Notes on a minibinder for Stygiolobus Gar1

The chemical problem at this site is to cover greasy side chains without stranding the polar groups among them. The target is the H/ACA RNA-protein complex protein Gar1 from Stygiolobus, possibly a single domain of it, and the site spans strands, loops and a short helical turn. A structure prediction model supplies every structure and binding outcome here, so nothing is measured.

Target sequence: MTKIRLLETGNFYKISLGNKWLLEGKREIDYSKYNYIGKIIVTESGKRIAKVLDIIGNVNRPFILAEPLTNEKPTGKLFIEIVERKKGGRRK

Starting binder, 91 residues: SVEEILEEVRRGPGNPLSLNDLRILRQLAKYAKENPEIKEIAEKYLREYRRGLEKISPESADVYGIKPEELEEIKKDNLKEVEKIAEVLNQ

A model of the two together, with the target as the first chain:
Amino acid sequence: MTKIRLLETGNFYKISLGNKWLLEGKREIDYSKYNYIGKIIVTESGKRIAKVLDIIGNVNRPFILAEPLTNEKPTGKLFIEIVERKKGGRRK
Amino acid sequence: SVEEILEEVRRGPGNPLSLNDLRILRQLAKYAKENPEIKEIAEKYLREYRRGLEKISPESADVYGIKPEELEEIKKDNLKEVEKIAEVLNQ
């Protein structure tokens, strides 16, 4: 059964060169433990607004680099959408 | 799993500031202790990641939208992590 979990990010930080978004990561999260590349970033209402390109930085100052899917800067809380699949590990 | 990590390795290191590439390196180092083929893969990946990290210039900060001093802190910290992984591989 597919299960969706929302992992809250930190605040929108800056627009980087090449019109990518940089979001602050949460310091409580060790982003080096999972592969977040390709995950979708959603708003509280579930609107898909960006795609994770990488997590950069270090353990004390993580940043989420994302490609925007919209022209509008986000307001409010943002979340990485994590889709959990059945045992069997079928995704890449 | 080893198979998933090896699949990720085939694309090579990307962004030298990447925490995901450090995750890959740590996993490779874990499996390298018992598998010489994985050790060679880990050493190549580590060399490429280190090379990218060492080539970062202050102008790269503008690409990511971070301050140059933040970039230098990240570079220094991630080079330390690289050296820890290198020690594990060379045991």
């Amino acid at each position: 059964m597919t299960k969706i979990r929302l992992l809250e990010t930190g605040n929108f930080y800056k627009i980087s060169l090449g019109n990518k978004w940089l979001l602050e990561g949460k310091r409580e999260i060790d982003y080096s433990k999972y592969n977040y590349i390709g995950k979708i970033i959603v708003t509280e209402s579930g609107k898909r607004i960006a795609k994770v390109l990488d997590i950069i930085g270090n353990v004390n100052r993580p940043f989420i680099l994302a490609e925007p899917l919209t022209n509008e800067k986000p307001t409010g809380k943002l979340f990485i959408e994590i889709v959990e699949r059945k045992k069997g590990g079928r995704r890449k | 799993s080893v198979e998933e990590i090896l699949e990720e390795v085939r694309r090579g290191p990307g962004n030298p500031l990447s925490l995901n590439d450090l995750r890959i390196l740590r996993q490779l180092a874990k499996y390298a202790k018992e598998n010489p083929e994985i050790k060679e893969i880990a050493e190549k990946y580590l060399r490429e990641y280190r090379r990218g990290l060492e080539k970062i210039s202050p102008e790269s900060a503008d690409v990511y939208g971070i301050k140059p001093e933040e970039l230098e802190e990240i570079k220094k910290d991630n080079l330390k992590e690289v050296e820890k992984i290198a020690e594990v591989l060379n045991q």

The starting binder lays a loop and the beginning of helix 2 along target D54 to N58, with more of helix 2 against target S32 to I37. Helix 4 meets target L17 and I56, and helix 5 meets target G57 and N58. Each variant is built on the incumbent, the best design so far, and compared with it. All changes are in the binder.

1. The changes are E8Q, S18I and R23T. E8 in helix 1 hydrogen-bonds to target N35, loop residue S18 hydrogen-bonds to target D54, and R23 in helix 2 lies against target S32, K33, Y34 and N35. The variant is a much poorer predicted binder, with no reliable placement on the target. Isoleucine lacks serine's hydroxyl and threonine lacks arginine's reach. Either loss could matter, but the effects cannot be separated.

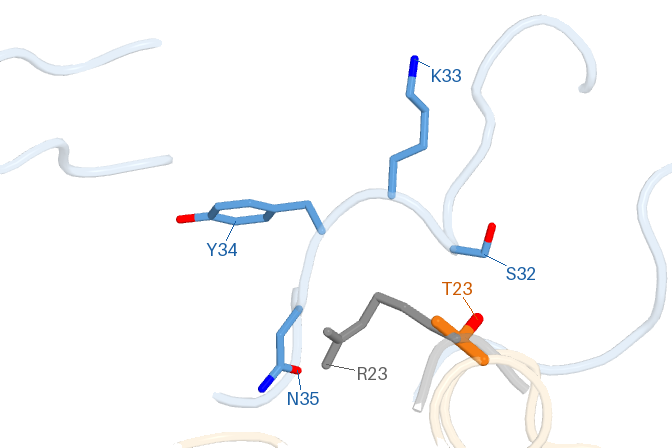
Binder change R23T beside target S32, K33, Y34 and N35, with the old side chain gray, the new one orange and target residues blue. Only one of the repeated predictions is pictured each time, with dashes for its possible hydrogen bonds; the text goes by what most predictions agree on, which may be fewer bonds.

2. E8Y, L19N and K67E come together. E8 bonds to target N35, and loop residue K67 only grazes target Y13. L19 in helix 2 rests on target S32 and I55 through N58, its backbone hydrogen-bonded to that of I55. This is a poorer predicted binder, and its pose is uncertain. A smaller, polar asparagine may fill leucine's place badly, though the other changes could contribute.

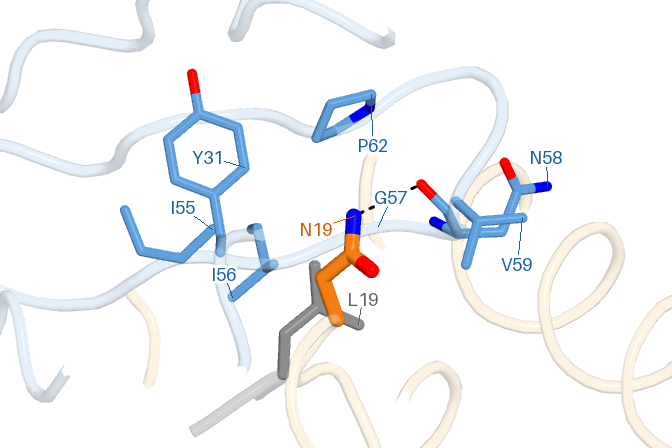
Binder change L19N with target Y31, I55 through V59, and P62.

3. This variant combines L17N, L19V and I74E. Binder L17, in the loop, touches target I56 and shares a backbone hydrogen bond with target G57. L19 sits on target S32 and I55 through N58, and I74 in helix 5 touches target G57. The result is a comparable predicted binder, so the starting design remains the incumbent. N17 loses I56, V19 trades G57 for target Y31, and E74 still touches G57. Both backbone bonds survive, which may explain the tolerance.

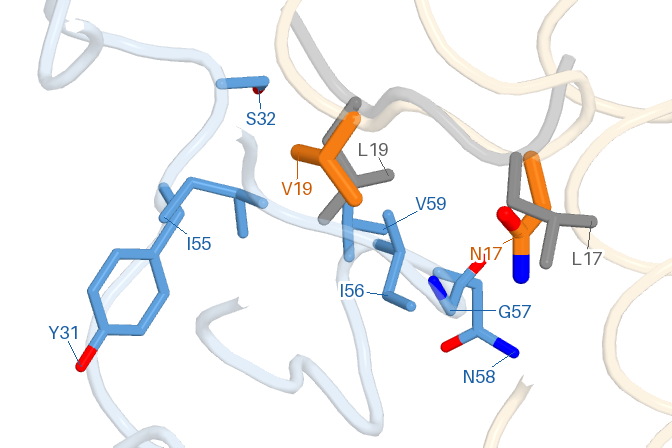
Binder changes L19V and L17N with target Y31, S32 and I55 through V59.

4. R23E alone reverses the charge of the side chain lying across target S32 to N35. The variant is a poorer predicted binder and has no dependable pose. Glutamate might seem a natural partner for target K33, but arginine's length and broad, flat tip probably suit this surface better.

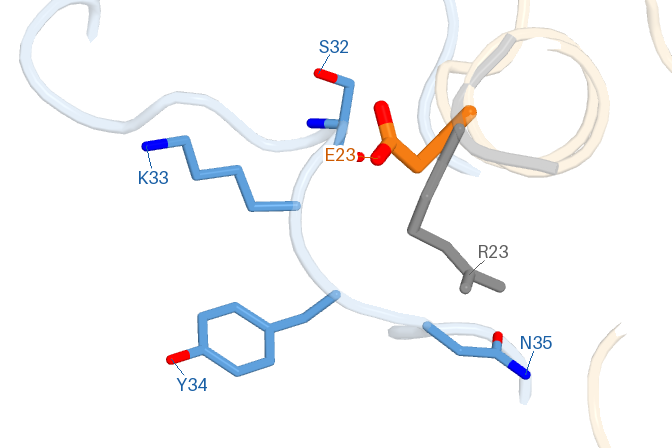
Binder change R23E, overlaid on the earlier design's pose, beside target S32 through N35.

5. K55R changes a helix 3 residue with no lasting target contact. It is neither a better nor a poorer predicted binder, and is set aside. R55 also stays clear of the target. The bond from binder E8 to target N35 disappears without evident cost, suggesting that it contributes little.

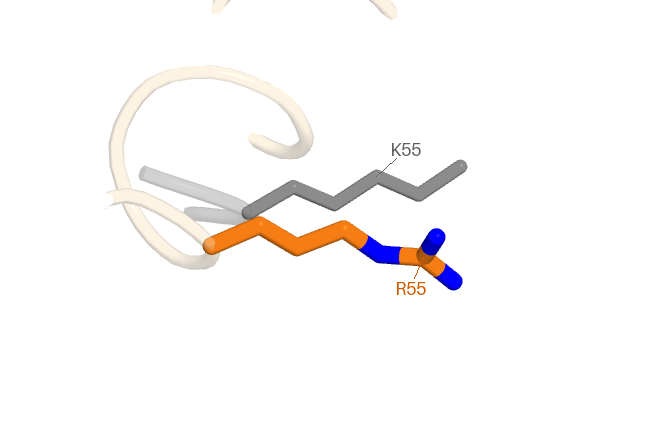
Binder change K55R, with no target residue near enough to be drawn.

6. N15G removes a loop side chain that just brushes target D54, I56 and L65. The variant is about as good a predicted binder as the incumbent, which stays. G15 makes no consistent contact, so those glancing touches appear dispensable in this design.

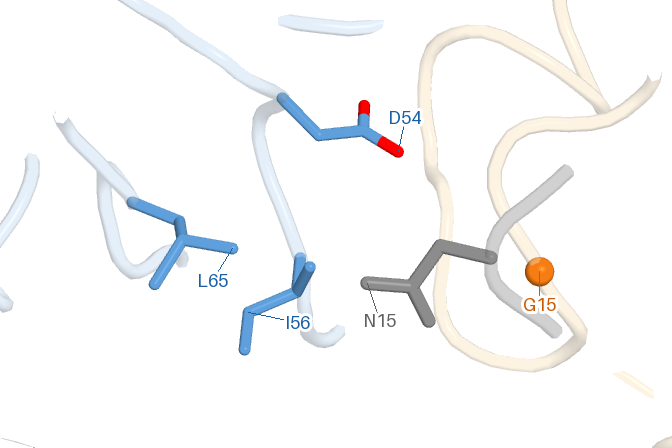
Binder change N15G near target D54, I56 and L65.

7. D77P replaces a helix 5 aspartate that hydrogen-bonds to and rests against target N58. This gives a better predicted binder, and it becomes the incumbent. P77 still touches N58 without the hydrogen bond, while the backbone of binder I74 now bonds to N58 and binder N78 leans on it. Binder L17 and L19 lose contact with target I56, and the E8 bond goes. Proline may reshape the helix so that it meets N58 more favorably.

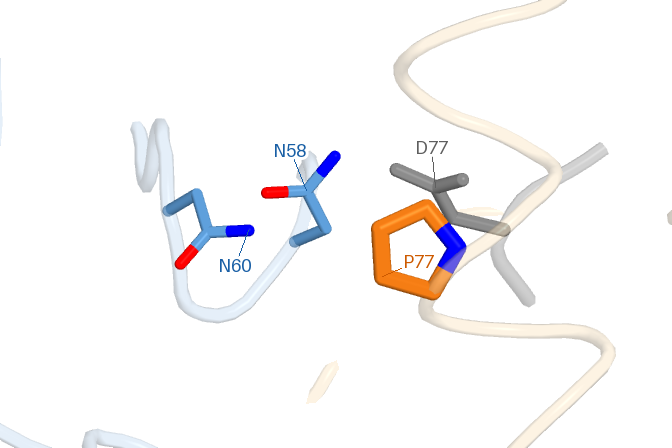
Binder change D77P with target N58 and N60.

8. R23I puts a branched hydrocarbon in place of the arginine spanning target S32 to N35. A much poorer predicted binder results, with no trustworthy pose. Since glutamate alone also loses here, this largely polar patch seems to need arginine's combination of reach and polarity.

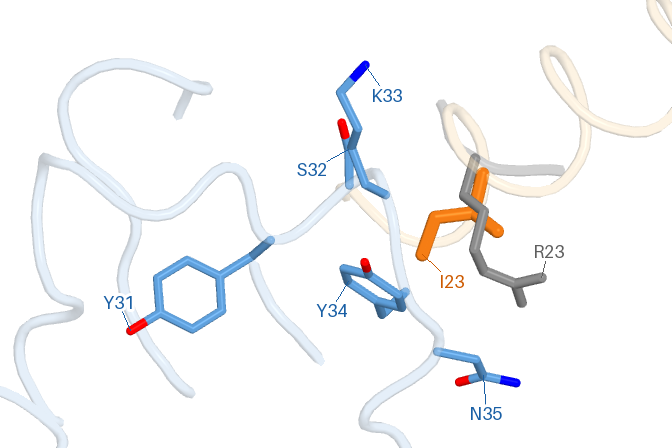
Binder change R23I beside target Y31 through N35.

9. The changes are L19Y, Y64M and P77S. L19 contacts target S32, I55 and N58, Y64 in helix 4 lies on target I56, and P77 touches target N58. The variant is a far poorer predicted binder, and the model cannot place it with confidence. Tyrosine may be too long for position 19, but two other contact residues change with it, so the cause stays open.

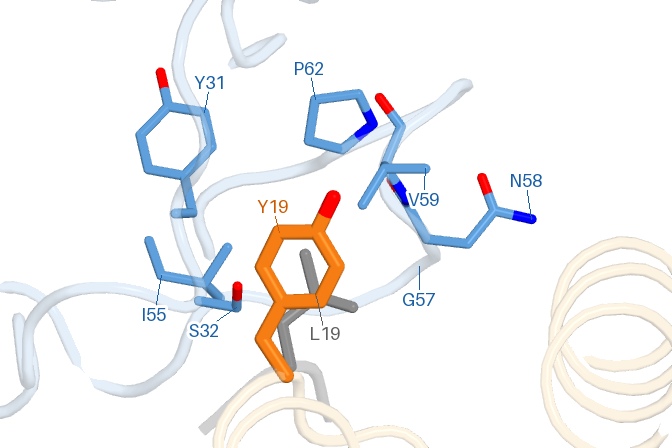
Binder change L19Y among target Y31, S32, I55, G57, N58, V59 and P62.

10. N20F, R23Y and N78H are made together. In helix 2, N20 touches target I37 and R23 covers target S32 to N35. In helix 5, N78 bonds to the backbone of target G57 and touches N58. This too is a much poorer predicted binder, lacking a settled pose. Losing R23 could suffice, given variants 4 and 8, so little is learned about the other positions.

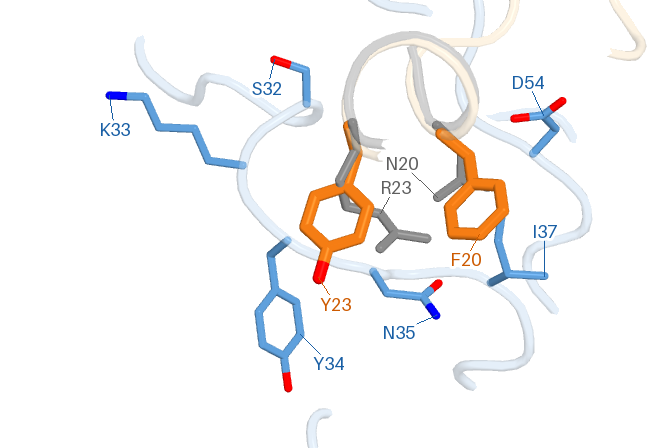
Binder changes R23Y and N20F with target S32 through N35, I37 and D54.

11. N78L swaps an amide for a hydrocarbon of similar size, where N78 bonds to the target G57 backbone and touches N58. The variant is an equally good predicted binder, more or less, and is not kept. L78 retains the N58 contact but loses the bond. A new bond from the backbone of binder E73 to target N58 may compensate.

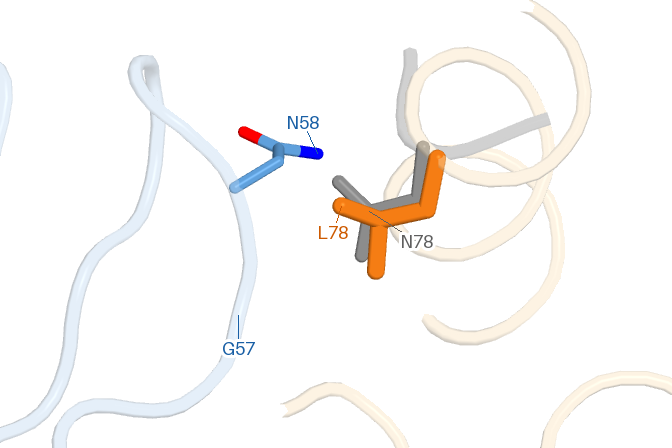
Binder change N78L beside target G57 and N58.

12. This variant carries S18M, G65W and E73Q. S18 bonds to target D54, loop residue G65 skims target Y13, K14 and L22, and E73 in helix 5 is in marginal contact with target N58. It is a far poorer predicted binder, without a credible pose. Methionine cannot reproduce serine's bond, and tryptophan may crowd the target or strain a loop that relies on glycine's flexibility. Neither explanation is tested alone.

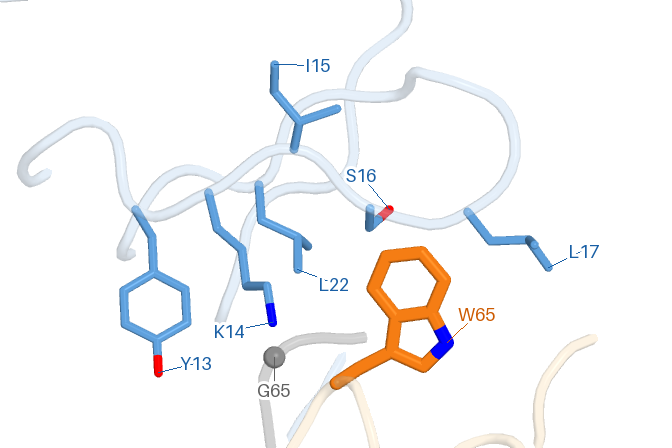
Binder change G65W, overlaid on the earlier design's pose, near target Y13 through L17 and L22.

13. The changes are L19H, I74K and P77D. L19 touches target S32, I55 and N58, I74 touches target G57 and N58 and bonds to N58 through its backbone, and P77 rests on N58. The variant is a much better predicted binder, and all three changes enter the incumbent. H19 keeps the backbone bond to target I55, contacts Y31, S32, I55, I56, V59 and P62, and hydrogen-bonds to the backbone of G57 and N58. K74 still holds target N58, and D77 bonds to N58 and N60. Elsewhere, binder D62 forms a salt bridge with target K14, and binder N78 reaches target V59. Histidine's compact ring can both pack and satisfy backbone polar groups, a plausible source of the gain, although its share is not isolated. Aspartate, bettered by proline in variant 7, returns here with different neighbors.

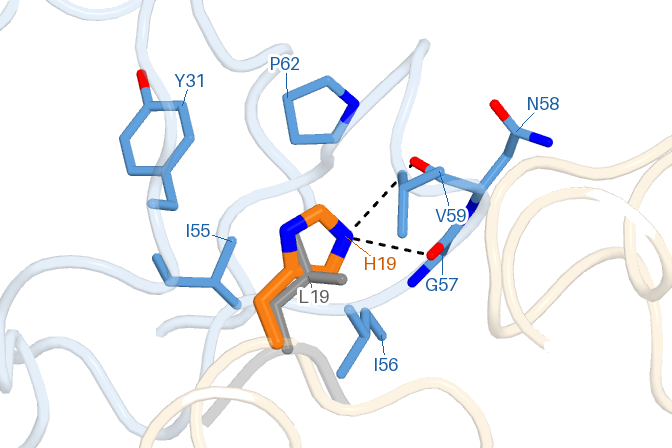
Binder change L19H among target Y31, I55 through V59, and P62.

14. V63L enlarges a helix 4 residue that lies against target L17. The outcome is a better predicted binder, the new incumbent. L63 has the same partner, so no new contact explains the gain. Leucine may fit that hydrophobic side chain more closely, and it generally favors helices more than valine does.

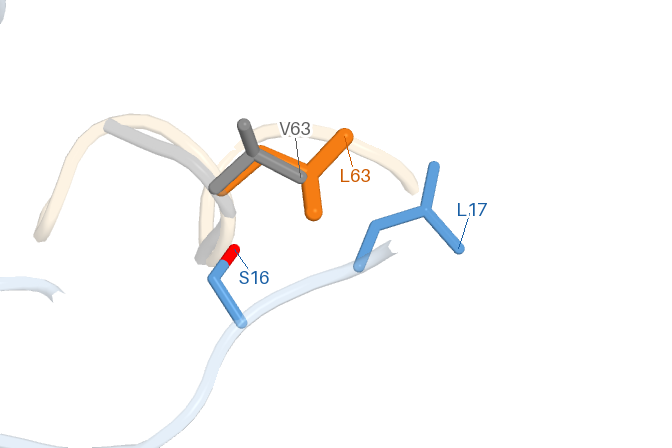
Binder change V63L beside target S16 and L17.

15. L17N, N20Y and L63H come together. Binder L17 touches target G57 and bonds to it backbone to backbone, N20 touches target I37, and L63 meets target L17. The variant is a much poorer predicted binder whose placement is unresolved. L17N was tolerated within variant 3, so suspicion falls more on the bulk of Y20 or on the polar H63 facing a leucine.

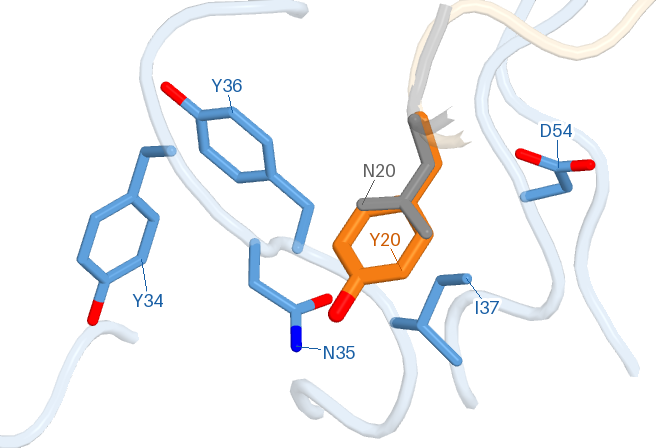
Binder change N20Y, overlaid on the earlier design's pose, near target Y34 through I37 and D54.

16. L17S shrinks the binder loop residue that touches target G57 and shares a backbone bond with it. This is a similar predicted binder, and the incumbent stands. S17 still touches G57 and bonds to its backbone, while binder N15 leaves target I56 and gains a backbone bond to D54. As in variant 3, holding the G57 backbone seems to matter more than having a greasy side chain.

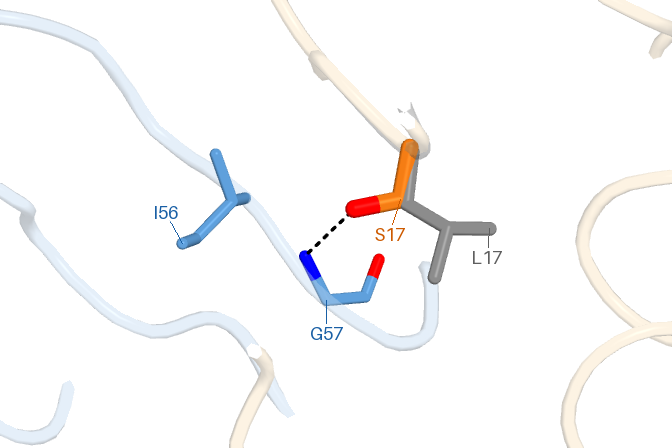
Binder change L17S with target I56 and G57.

17. D77Y replaces the aspartate hydrogen-bonded to target N58. The change yields a far poorer predicted binder. Y77 touches N58 without bonding to it, the backbone bond from binder K74 to N58 vanishes, and binder N78 loses target N58 and V59. Proline also lacked aspartate's bond yet did well, so the likelier problem is a large ring pushing helix 5 off this target loop.

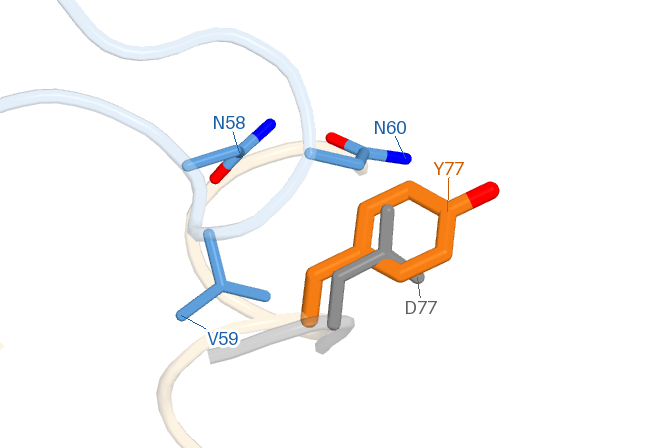
Binder change D77Y beside target N58, V59 and N60.

18. The changes are S18Y, H19V and D62W. S18 bonds to target D54, H19 sits among target Y31, S32 and I55 to P62 with bonds to the backbone there, and D62 in helix 4 pairs with target K14. The variant is a much poorer predicted binder, with no convincing pose. Valine cannot make histidine's side-chain bonds, tryptophan cannot form the salt bridge, and tyrosine is far bulkier than serine. Valine was tolerated within variant 3, so it may not be the main cause.

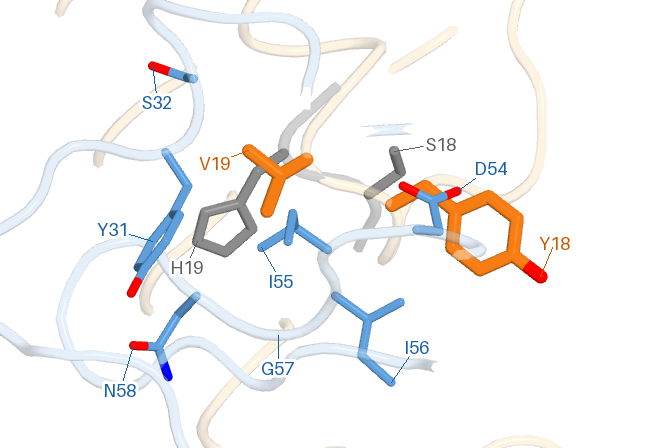
Binder changes H19V and S18Y with target Y31, S32 and D54 through N58.

The best design overall is variant 14, a much better predicted binder than the start, with a confidently modelled interface. It differs by L19H, V63L and I74K, position 77 having returned to aspartate.

Final binder: SVEEILEEVRRGPGNPLSHNDLRILRQLAKYAKENPEIKEIAEKYLREYRRGLEKISPESADLYGIKPEELEEKKKDNLKEVEKIAEVLNQ

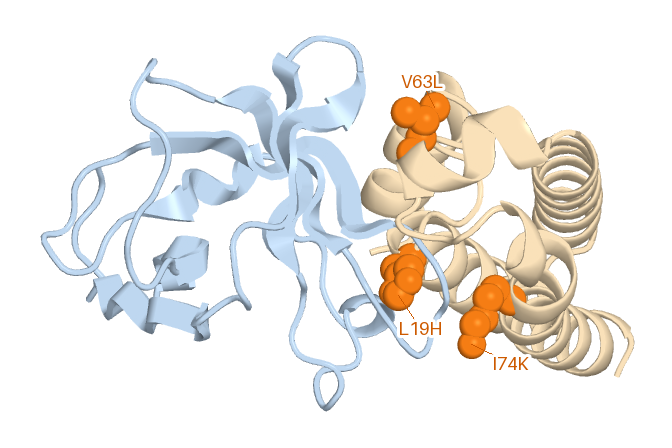
The whole final complex, with the target pale blue, the binder pale orange and side chains that differ from the start as orange spheres.

For this target, the predictions favor a binder that hydrogen-bonds to the backbone from target I55 to V59 and packs closely around it. At binder position 19 they favor a compact side chain able to do both, with histidine the best seen, though only alongside other changes. At 23 they favor arginine across target S32 to N35, and at 63 leucine against target L17. Position 77 suits a small residue, aspartate or proline depending on context, that lets helix 5 stay against target N58.

The best design also keeps S18 on target D54, N20 on target I37, D62 on target K14 and Y64 on target I56, although none is tested singly. Binder positions 15, 17, 55 and 78 each accept a substitution with little predicted effect. The clearest things to avoid are replacing R23 and putting a large ring at 77. Bulky residues at 18, 20 and 65 also appear only in poorer predicted binders, but always with other changes, which makes that a weaker warning.